The target is a DUF5071 domain-containing protein from Paenibacillus.

Target sequence: MSLEFNTLIPKDKFDFERVNELKKLDAEMIKPIIPQLFEWIQDINWPIAREIAQILIKCNEETLPHIREILLGDDYDWKYFCLAFVVEALPKEIKKELRTDLERLAFNPSQDEVLFEIDDEARNILNRIG

Starting nanobody, numbered sequentially along the chain: QVQLQESGGGLVQAGGSLRLSCAASGHTDSIKGMGWFRQAPGKEREFVGAIRLKRGITSYADSVKDRFTISRDNAKNTVYLEMNNLKPEDTAVYYCAAALFPTLRKFNADDADYWGQGTQVTVSS

The two are predicted to dock like this:
Amino acid sequence: MSLEFNTLIPKDKFDFERVNELKKLDAEMIKPIIPQLFEWIQDINWPIAREIAQILIKCNEETLPHIREILLGDDYDWKYFCLAFVVEALPKEIKKELRTDLERLAFNPSQDEVLFEIDDEARNILNRIG
Amino acid sequence: QVQLQESGGGLVQAGGSLRLSCAASGHTDSIKGMGWFRQAPGKEREFVGAIRLKRGITSYADSVKDRFTISRDNAKNTVYLEMNNLKPEDTAVYYCAAALFPTLRKFNADDADYWGQGTQVTVSS
Repeated sequence: MSLEFNTLIPKDKFDFERVNELKKLDAEMIKPIIPQLFEWIQDINWPIAREIAQILIKCNEETLPHIREILLGDDYDWKYFCLAFVVEALPKEIKKELRTDLERLAFNPSQDEVLFEIDDEARNILNRIG
Repeated sequence: QVQLQESGGGLVQAGGSLRLSCAASGHTDSIKGMGWFRQAPGKEREFVGAIRLKRGITSYADSVKDRFTISRDNAKNTVYLEMNNLKPEDTAVYYCAAALFPTLRKFNADDADYWGQGTQVTVSS
């Protein structure tokens, strides 16, 4: 077990030092902490959140299991930010792996998913996949 | 850049009503929420209420919930705060705020991306 992975996780919403260290790393080095990094985009207004989203985008298909878990949950701000700041920016071929998840959100949303505009964002992403 | 301009403040007797307006101008297409905060002298700015612009979902602080109403006119890029049954403790400078990415049905002052200059509301006893 390597303690280096735990020291790479931001300590608080202002930990730009950790974010700058993460930017230097290849996606393979980041893979073990991807779930912890997704926690930092629960509120995109947190100071480090958008830079964390940019780091996650570089991880391509390794993000998919964690994205699916978020989209199945009931944290609707997190679902919206995951779609808007990570999924929308993933390569088209990676986005296509989420087509079924996006179609459910777009065309069979829950009441809360409609209220939080998650259906609209899913439709926007689907339109860009083709 | 977005500019917010409040209007409609003034002096009103307790039990009275007042309507504030906040007009947004500039690059407004990305604004998803607007809201109202207030600050009494010597106190911290506090949340009053907010509206998510696309579907009109509103939220309010408990202290004003049954007395204040927020509405919007998206064609005019304007939100309104209708204040009824005003009390002396409602006396404050009222600020309009706008957010690109509001969280939940209530947003904190830290979530706001743009602020108006404020309008004074004074409720006399």

All structures and effects on binding described here come from computational prediction, not from experiments.

The first step changes Thr103 to Ile in the binder's CDR3, where the threonine rests against the target's Asp43, Asp77 and Phe81. The edit is predicted to impair binding and is dropped. The variant has no reliable placement on the target, possibly because a larger, wholly nonpolar side chain fits poorly beside the aspartates.

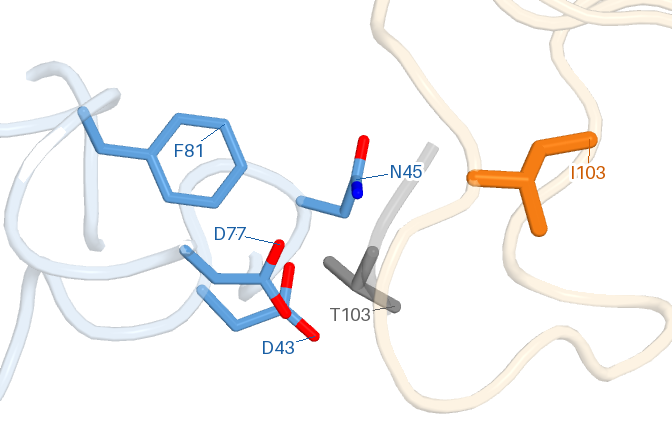
Thr103 to Ile, overlaid on the earlier design's pose near the target's Asp43, Asp77 and Phe81, with the old side chain gray, the new one orange and target residues blue. Dashes in these pictures mark polar contacts in a single prediction; the text follows the consensus of the predictions, so the two can differ.

In CDR2, Ile57 to Leu reshapes a side chain that leans on the target's Leu115. This is predicted to improve binding, and the variant becomes the working design. Leucine touches both Leu115 and Phe116 of the target. Moving the branch point away from the backbone probably helps it settle against this hydrophobic patch.

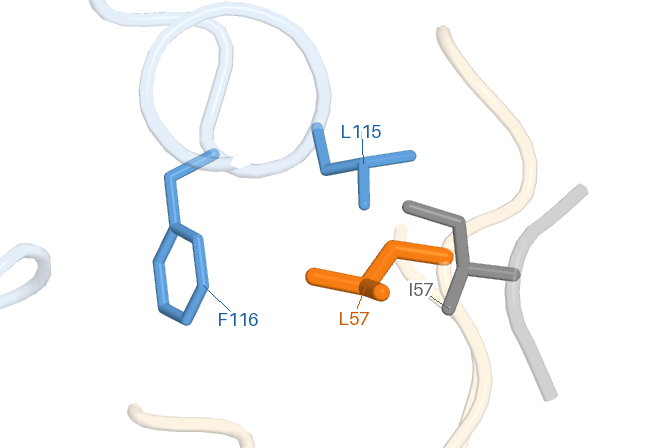
Ile57 to Leu, with the target's Leu115 and Phe116.

Phe101 to Leu alters a CDR3 residue that contacts the target's Ile44, Arg50 and Phe85 and hydrogen bonds through its backbone to Asn45. The edit is predicted to impair binding, so Phe101 stays. The resulting pose is uncertain, but leucine may be too small to cover the surface that a flat aromatic ring spans.

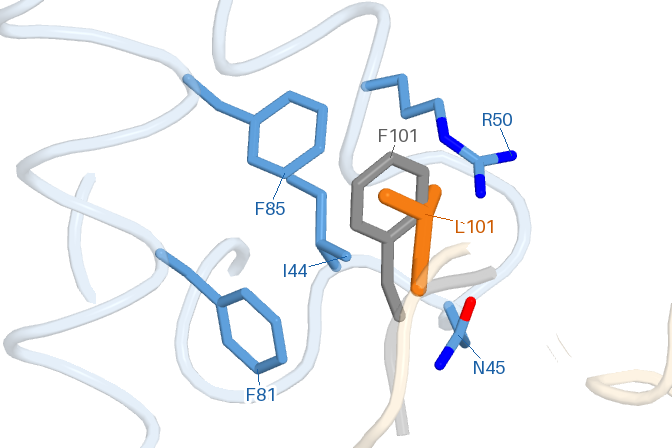
Phe101 to Leu, among the target's Ile44, Asn45, Arg50, Phe81 and Phe85.

The next step combines Leu57 to Lys with Pro102 to Phe. The leucine lies against the target's Leu115 and Phe116, while the CDR3 proline only grazes Asp77 and Phe81. Together they are predicted to impair binding severely, and neither is kept. No dependable pose emerges. A charge on the hydrophobic patch could be responsible, as could exchanging a loop-stiffening proline for a bulky ring.

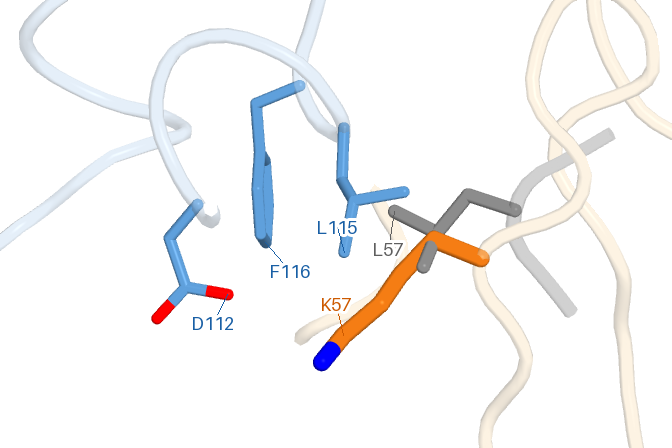
Leu57 to Lys, with the target's Asp112, Leu115 and Phe116.

Leu57 to Tyr puts an aromatic ring where leucine meets the target's Leu115 and Phe116. Predicted binding is essentially unchanged, and the working design retains leucine. Tyrosine touches Leu115 but not Phe116, which suggests that the position accepts different uncharged shapes and that reaching Phe116 is not the whole explanation for leucine's advantage over isoleucine.

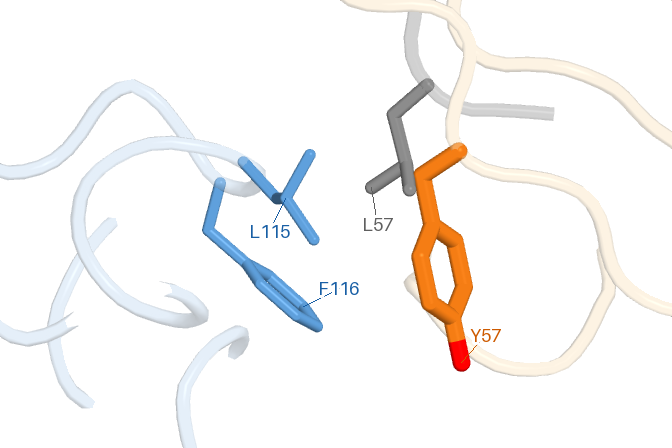
Leu57 to Tyr, beside the target's Leu115 and Phe116.

Phe101 to Tyr and Leu104 to Ala come together in CDR3. The phenylalanine contacts the target's Ile44, Arg50 and Phe85, with a backbone hydrogen bond to Asn45, while Leu104 now only brushes Asp77. The pair is predicted to improve binding greatly, and both edits enter the working design.

Tyr101 keeps the Asn45 bond and lies against the target's Ile44, Phe81 and Phe85, and the backbone of Ala104 hydrogen bonds to Asp77. In CDR2, Arg52 gains contact with the target's Phe116, and Arg55 with Leu115. A well-seated ring and less bulk at 104 may let both loops settle closer, though neither edit can be credited separately.

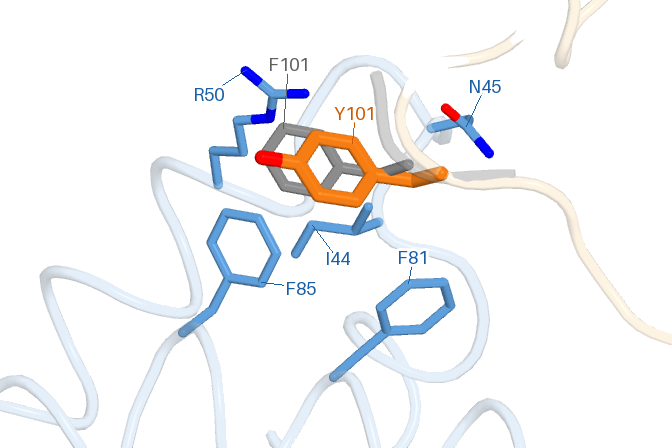
Phe101 to Tyr, among the target's Ile44, Asn45, Arg50, Phe81 and Phe85.

Arg52 to Gln replaces a CDR2 residue that forms a salt bridge with the target's Asp77 and rests on Phe116. The edit is predicted to impair binding sharply and is discarded. The model cannot place this variant with confidence. Glutamine is polar but shorter and neutral, so the loss of the charge pair is a likely cause.

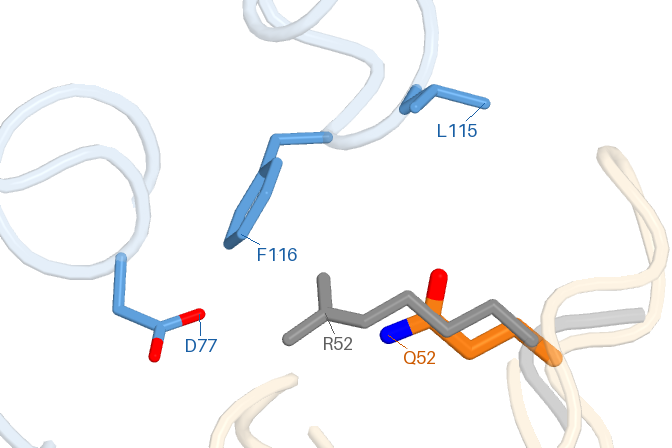
Arg52 to Gln, with the target's Asp77, Leu115 and Phe116.

Arg52 to Ile puts a hydrophobic side chain at the same link to the target's Asp77 and Phe116. It too is predicted to impair binding severely, and arginine remains. The pose is again unreliable. Isoleucine could in principle suit a phenyl ring, but nonpolar surface alone apparently cannot replace arginine's reach and charge.

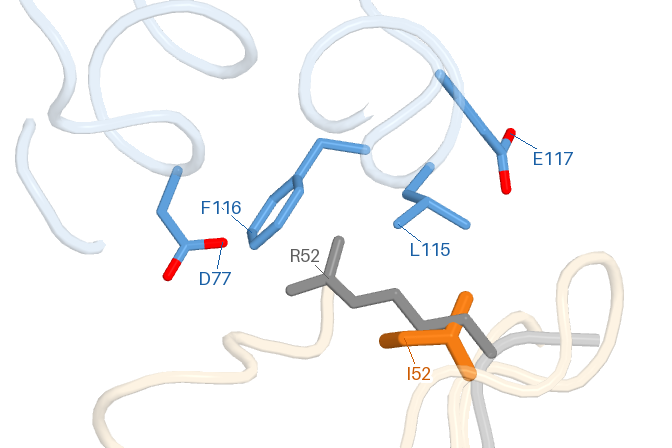
Arg52 to Ile, near the target's Asp77, Leu115, Phe116 and Glu117.

Back in CDR3, Thr103 to Asp changes the residue that sits against the target's Asp43, Asp77 and Phe81. This is predicted to impair binding greatly, so threonine is retained. No trustworthy pose is found, and repulsion from the target's aspartates is the likely reason. Taken with the isoleucine result, this points to a site for a small, neutral, polar side chain.

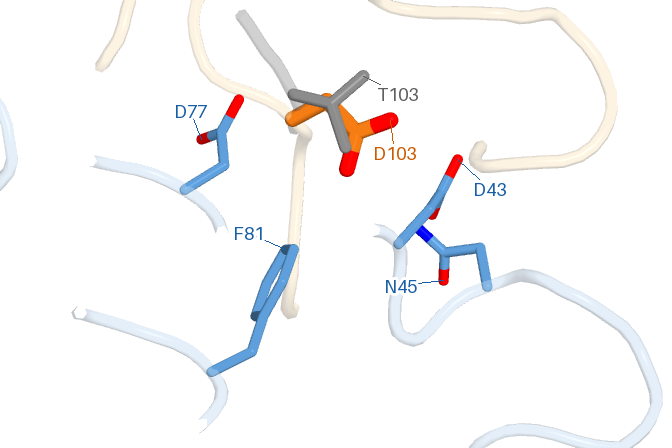
Thr103 to Asp, with the target's Asp43, Asn45, Asp77 and Phe81.

Arg55 to Asn shortens a CDR2 side chain that forms salt bridges with the target's Asp119 and Asp120, hydrogen bonds to the Val114 backbone and touches Val114 and Leu115. The arginine also lies near the like charge of the target's Arg123. The edit is predicted to impair binding heavily and is not kept. Asn55 makes only a hydrogen bond to the target's Leu115 backbone, and the binder's Leu57 loses touch with Phe116. The lost attractions evidently outweigh any relief from repulsion by Arg123.

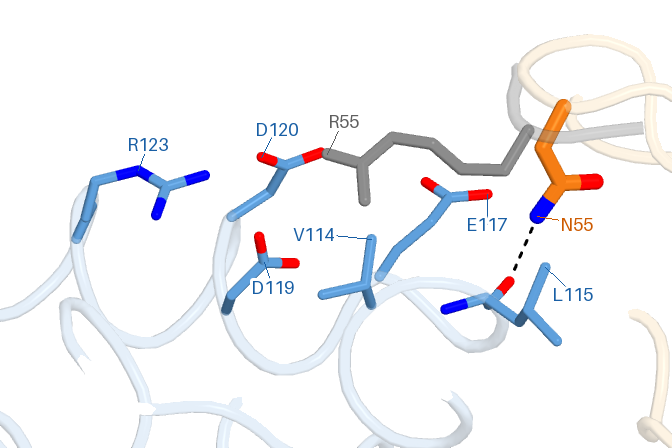
Arg55 to Asn, with the target's Val114, Leu115, Glu117, Asp119, Asp120 and Arg123.

Lys54 to Tyr and Leu57 to Phe bring aromatic rings into CDR2. The lysine lies along the target's Glu117 and forms a salt bridge with Asp120, while the leucine touches Phe116. The combination is predicted to impair binding sharply, leaving the working design as it is.

Tyr54 still meets the target's Glu117 but has no salt bridge, and Phe57 rests on Leu115. The binder's Arg52 also loses its bridge to Asp77, and Arg55 its close packing with Val114 and Leu115. The earlier tolerance of tyrosine at 57 casts suspicion on the lost lysine, but the rings may disturb the loop jointly.

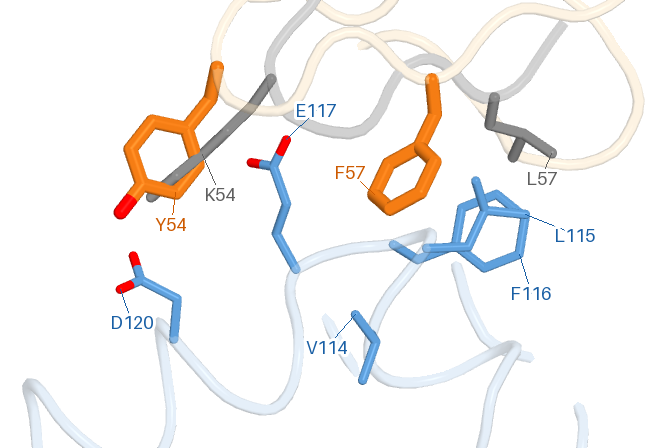
Lys54 to Tyr and Leu57 to Phe, with the target's Val114, Leu115, Phe116, Glu117 and Asp120.

Another step pairs Ala104 to Asn with Asp111 to Asn in CDR3. The alanine's backbone hydrogen bonds to the target's Asp77, and Asp111 touches the target's Asn45 while sitting near the like-charged Asp43. These edits are predicted to improve binding, and both are carried forward.

Asn104 keeps the backbone bond and reaches the target's Phe116, while Asn111 hydrogen bonds to Asp43. The binder's Thr103 gains a hydrogen bond to Asp77, and its Arg105 comes to rest on the target's Trp46. Relief of charge repulsion and a closer fit at 104 are both plausible contributors.

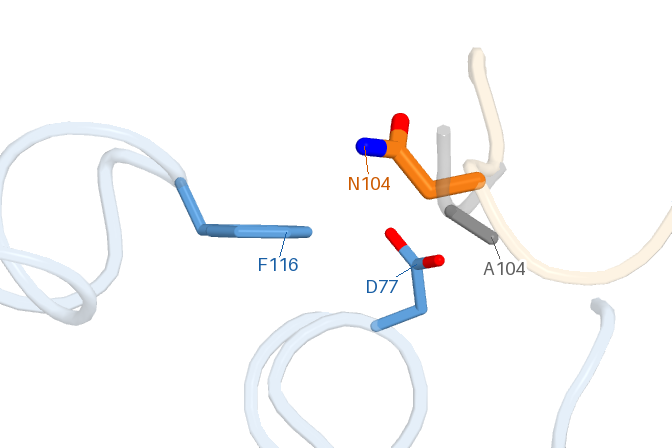
Ala104 to Asn, beside the target's Asp77 and Phe116.

Asn111 to Pro replaces the amide that hydrogen bonds to the target's Asp43. Predicted binding stays about the same, and the working design keeps asparagine. Proline makes no persistent contact with the target, so that hydrogen bond seems dispensable. If position 111 contributed to the preceding gain, it probably did so by shedding a negative charge.

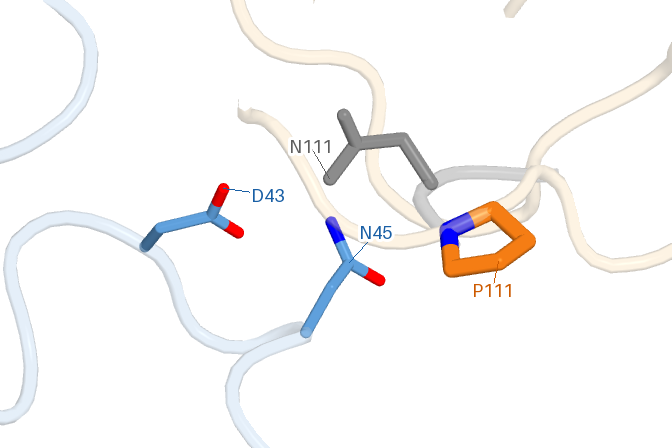
Asn111 to Pro, near the target's Asp43 and Asn45.

Arg52 to Ser is tried alongside Asn104 to Ala. Both original residues touch the target's Phe116 and engage Asp77, the arginine by a salt bridge and the asparagine through its backbone. The pair is predicted to impair binding greatly and is set aside.

The pose shifts, leaving Ser52 just within reach of the target's Glu117 and Ala104 without a lasting contact. The binder's Arg55 now lies against Glu117, while its Lys32 in CDR1 loses a salt bridge to that residue. Tyr101 contacts the target's Asn45 differently and leaves Arg50. Since an earlier working design accommodated Ala104, losing Arg52 is probably the larger factor.

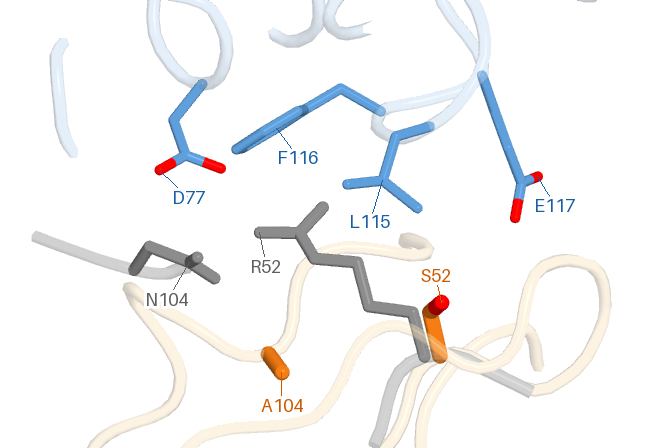
Arg52 to Ser and Asn104 to Ala, with the target's Asp77, Leu115, Phe116 and Glu117.

Arg52 to Tyr and Leu57 to Met alter the CDR2 residues that share the target's Phe116, with the arginine also bridging to Asp77 and the leucine touching Leu115. This combination is predicted to impair binding severely, and both edits are dropped. The pose is too uncertain to interpret. Tyrosine's lack of positive charge fits the other results at 52, while methionine's own effect remains unknown.

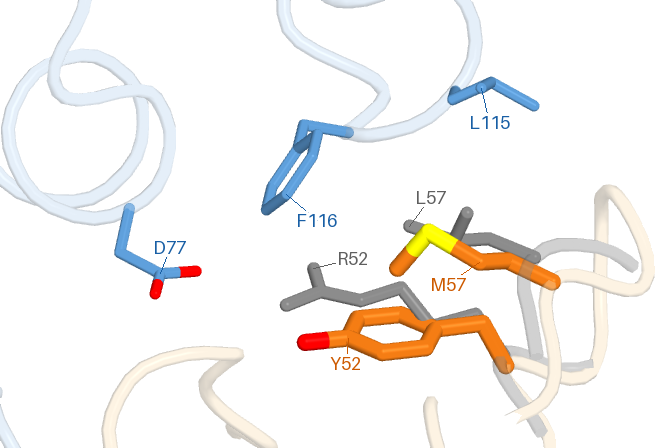
Leu57 to Met and Arg52 to Tyr, with the target's Asp77, Leu115 and Phe116.

Arg52 to Val places a short, branched side chain where arginine spans the target's Asp77 and Phe116. On its own, the edit is predicted to impair binding heavily, so Arg52 stays. No convincing placement results. Like isoleucine, valine cannot pair with the aspartate, and it probably falls short of the phenyl ring as well.

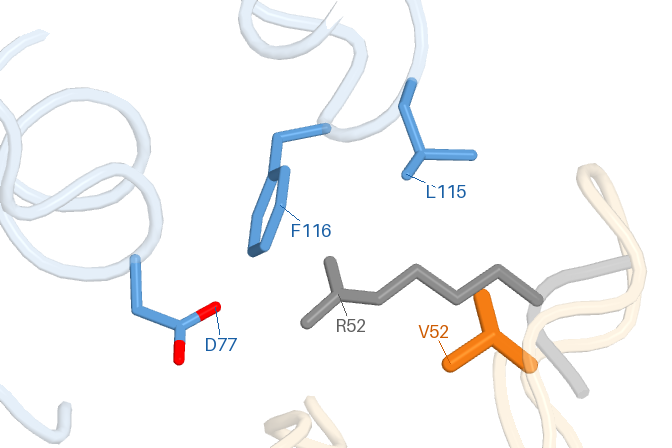
Arg52 to Val, near the target's Asp77, Leu115 and Phe116.

Arg55 to Phe and Tyr101 to Met edit both loops at once. The arginine bridges to the target's Asp119 and Asp120 and contacts Val114 and Leu115. The tyrosine lies against the target's Ile44, Arg50, Phe81 and Phe85, its backbone bonded to Asn45. Together the edits are predicted to impair binding sharply, and neither is adopted. The model gives no reliable pose. Either could be responsible, since removing the charge at 55 and the ring at 101 each lowered predicted binding earlier.

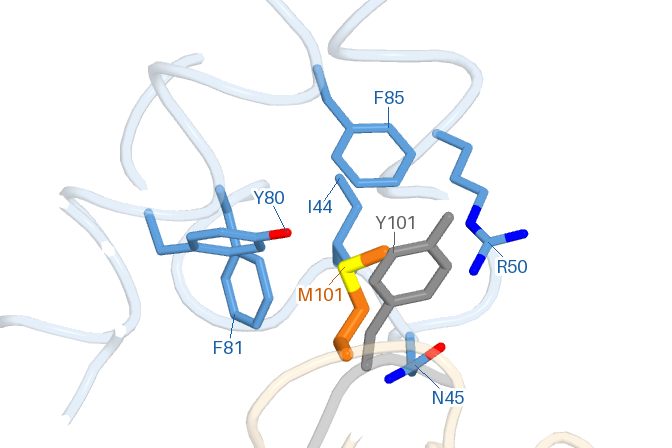
Tyr101 to Met, among the target's Ile44, Asn45, Arg50, Tyr80, Phe81 and Phe85.

Lys54 to Glu and Leu57 to Asp add acidic side chains to CDR2, where the lysine meets the target's Glu117 and Asp120 and the leucine covers Leu115 and Phe116. The pair is predicted to impair binding greatly and is discarded. Its placement is uncertain. Glu54 would probably face like charges and Asp57 would press a carboxylate against hydrophobic residues, but their effects cannot be separated.

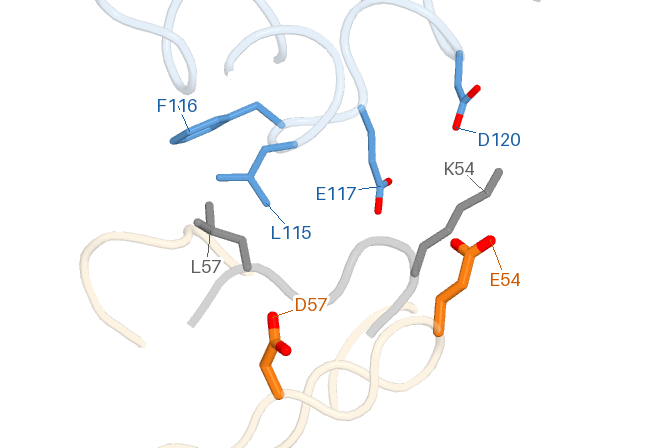
Lys54 to Glu and Leu57 to Asp, with the target's Leu115, Phe116, Glu117 and Asp120.

The best design overall carries Ile57 to Leu, Phe101 to Tyr, Leu104 to Asn (by way of alanine) and Asp111 to Asn. It is predicted to bind far better than the starting nanobody, with a confidently modelled interface.

Final sequence: QVQLQESGGGLVQAGGSLRLSCAASGHTDSIKGMGWFRQAPGKEREFVGAIRLKRGLTSYADSVKDRFTISRDNAKNTVYLEMNNLKPEDTAVYYCAAALYPTNRKFNADNADYWGQGTQVTVSS

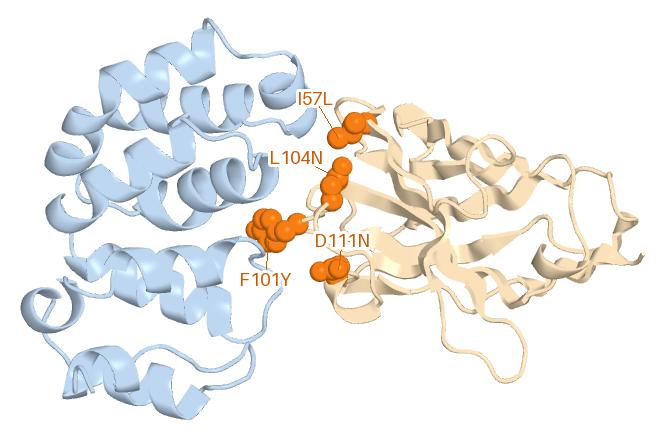
The whole final complex, with the target pale blue, the binder pale orange and side chains that differ from the start as orange spheres.

The predictions favor a binder that meets this target's acidic residues with positive charge while covering the hydrophobic side chains among them. In CDR2, that means Arg52 for the target's Asp77 and Phe116, and Arg55 for Asp119 and Asp120. Lys54 against Glu117 and Asp120 also looks useful, though it is never edited alone. Position 57 favors leucine, or about equally tyrosine, over the target's Leu115.

In CDR3, the predictions favor an aromatic ring at 101 against the target's Ile44, Arg50, Phe81 and Phe85, and a small, neutral, polar threonine at 103 between Asp43 and Asp77. Position 104 suits a compact residue whose backbone can bond to Asp77, and 111 accepts neutral asparagine or proline. The binder's Lys32 and Arg105 form salt bridges with the target's Glu117 and Asp75 respectively, but their importance is untested.

The predictions argue against neutralizing Arg52 or Arg55, removing the ring at 101, and putting a bulky hydrophobic or acidic residue at 103. On the weaker evidence of paired edits, they also discourage either charge at 57 and acidic side chains at 54 or 111.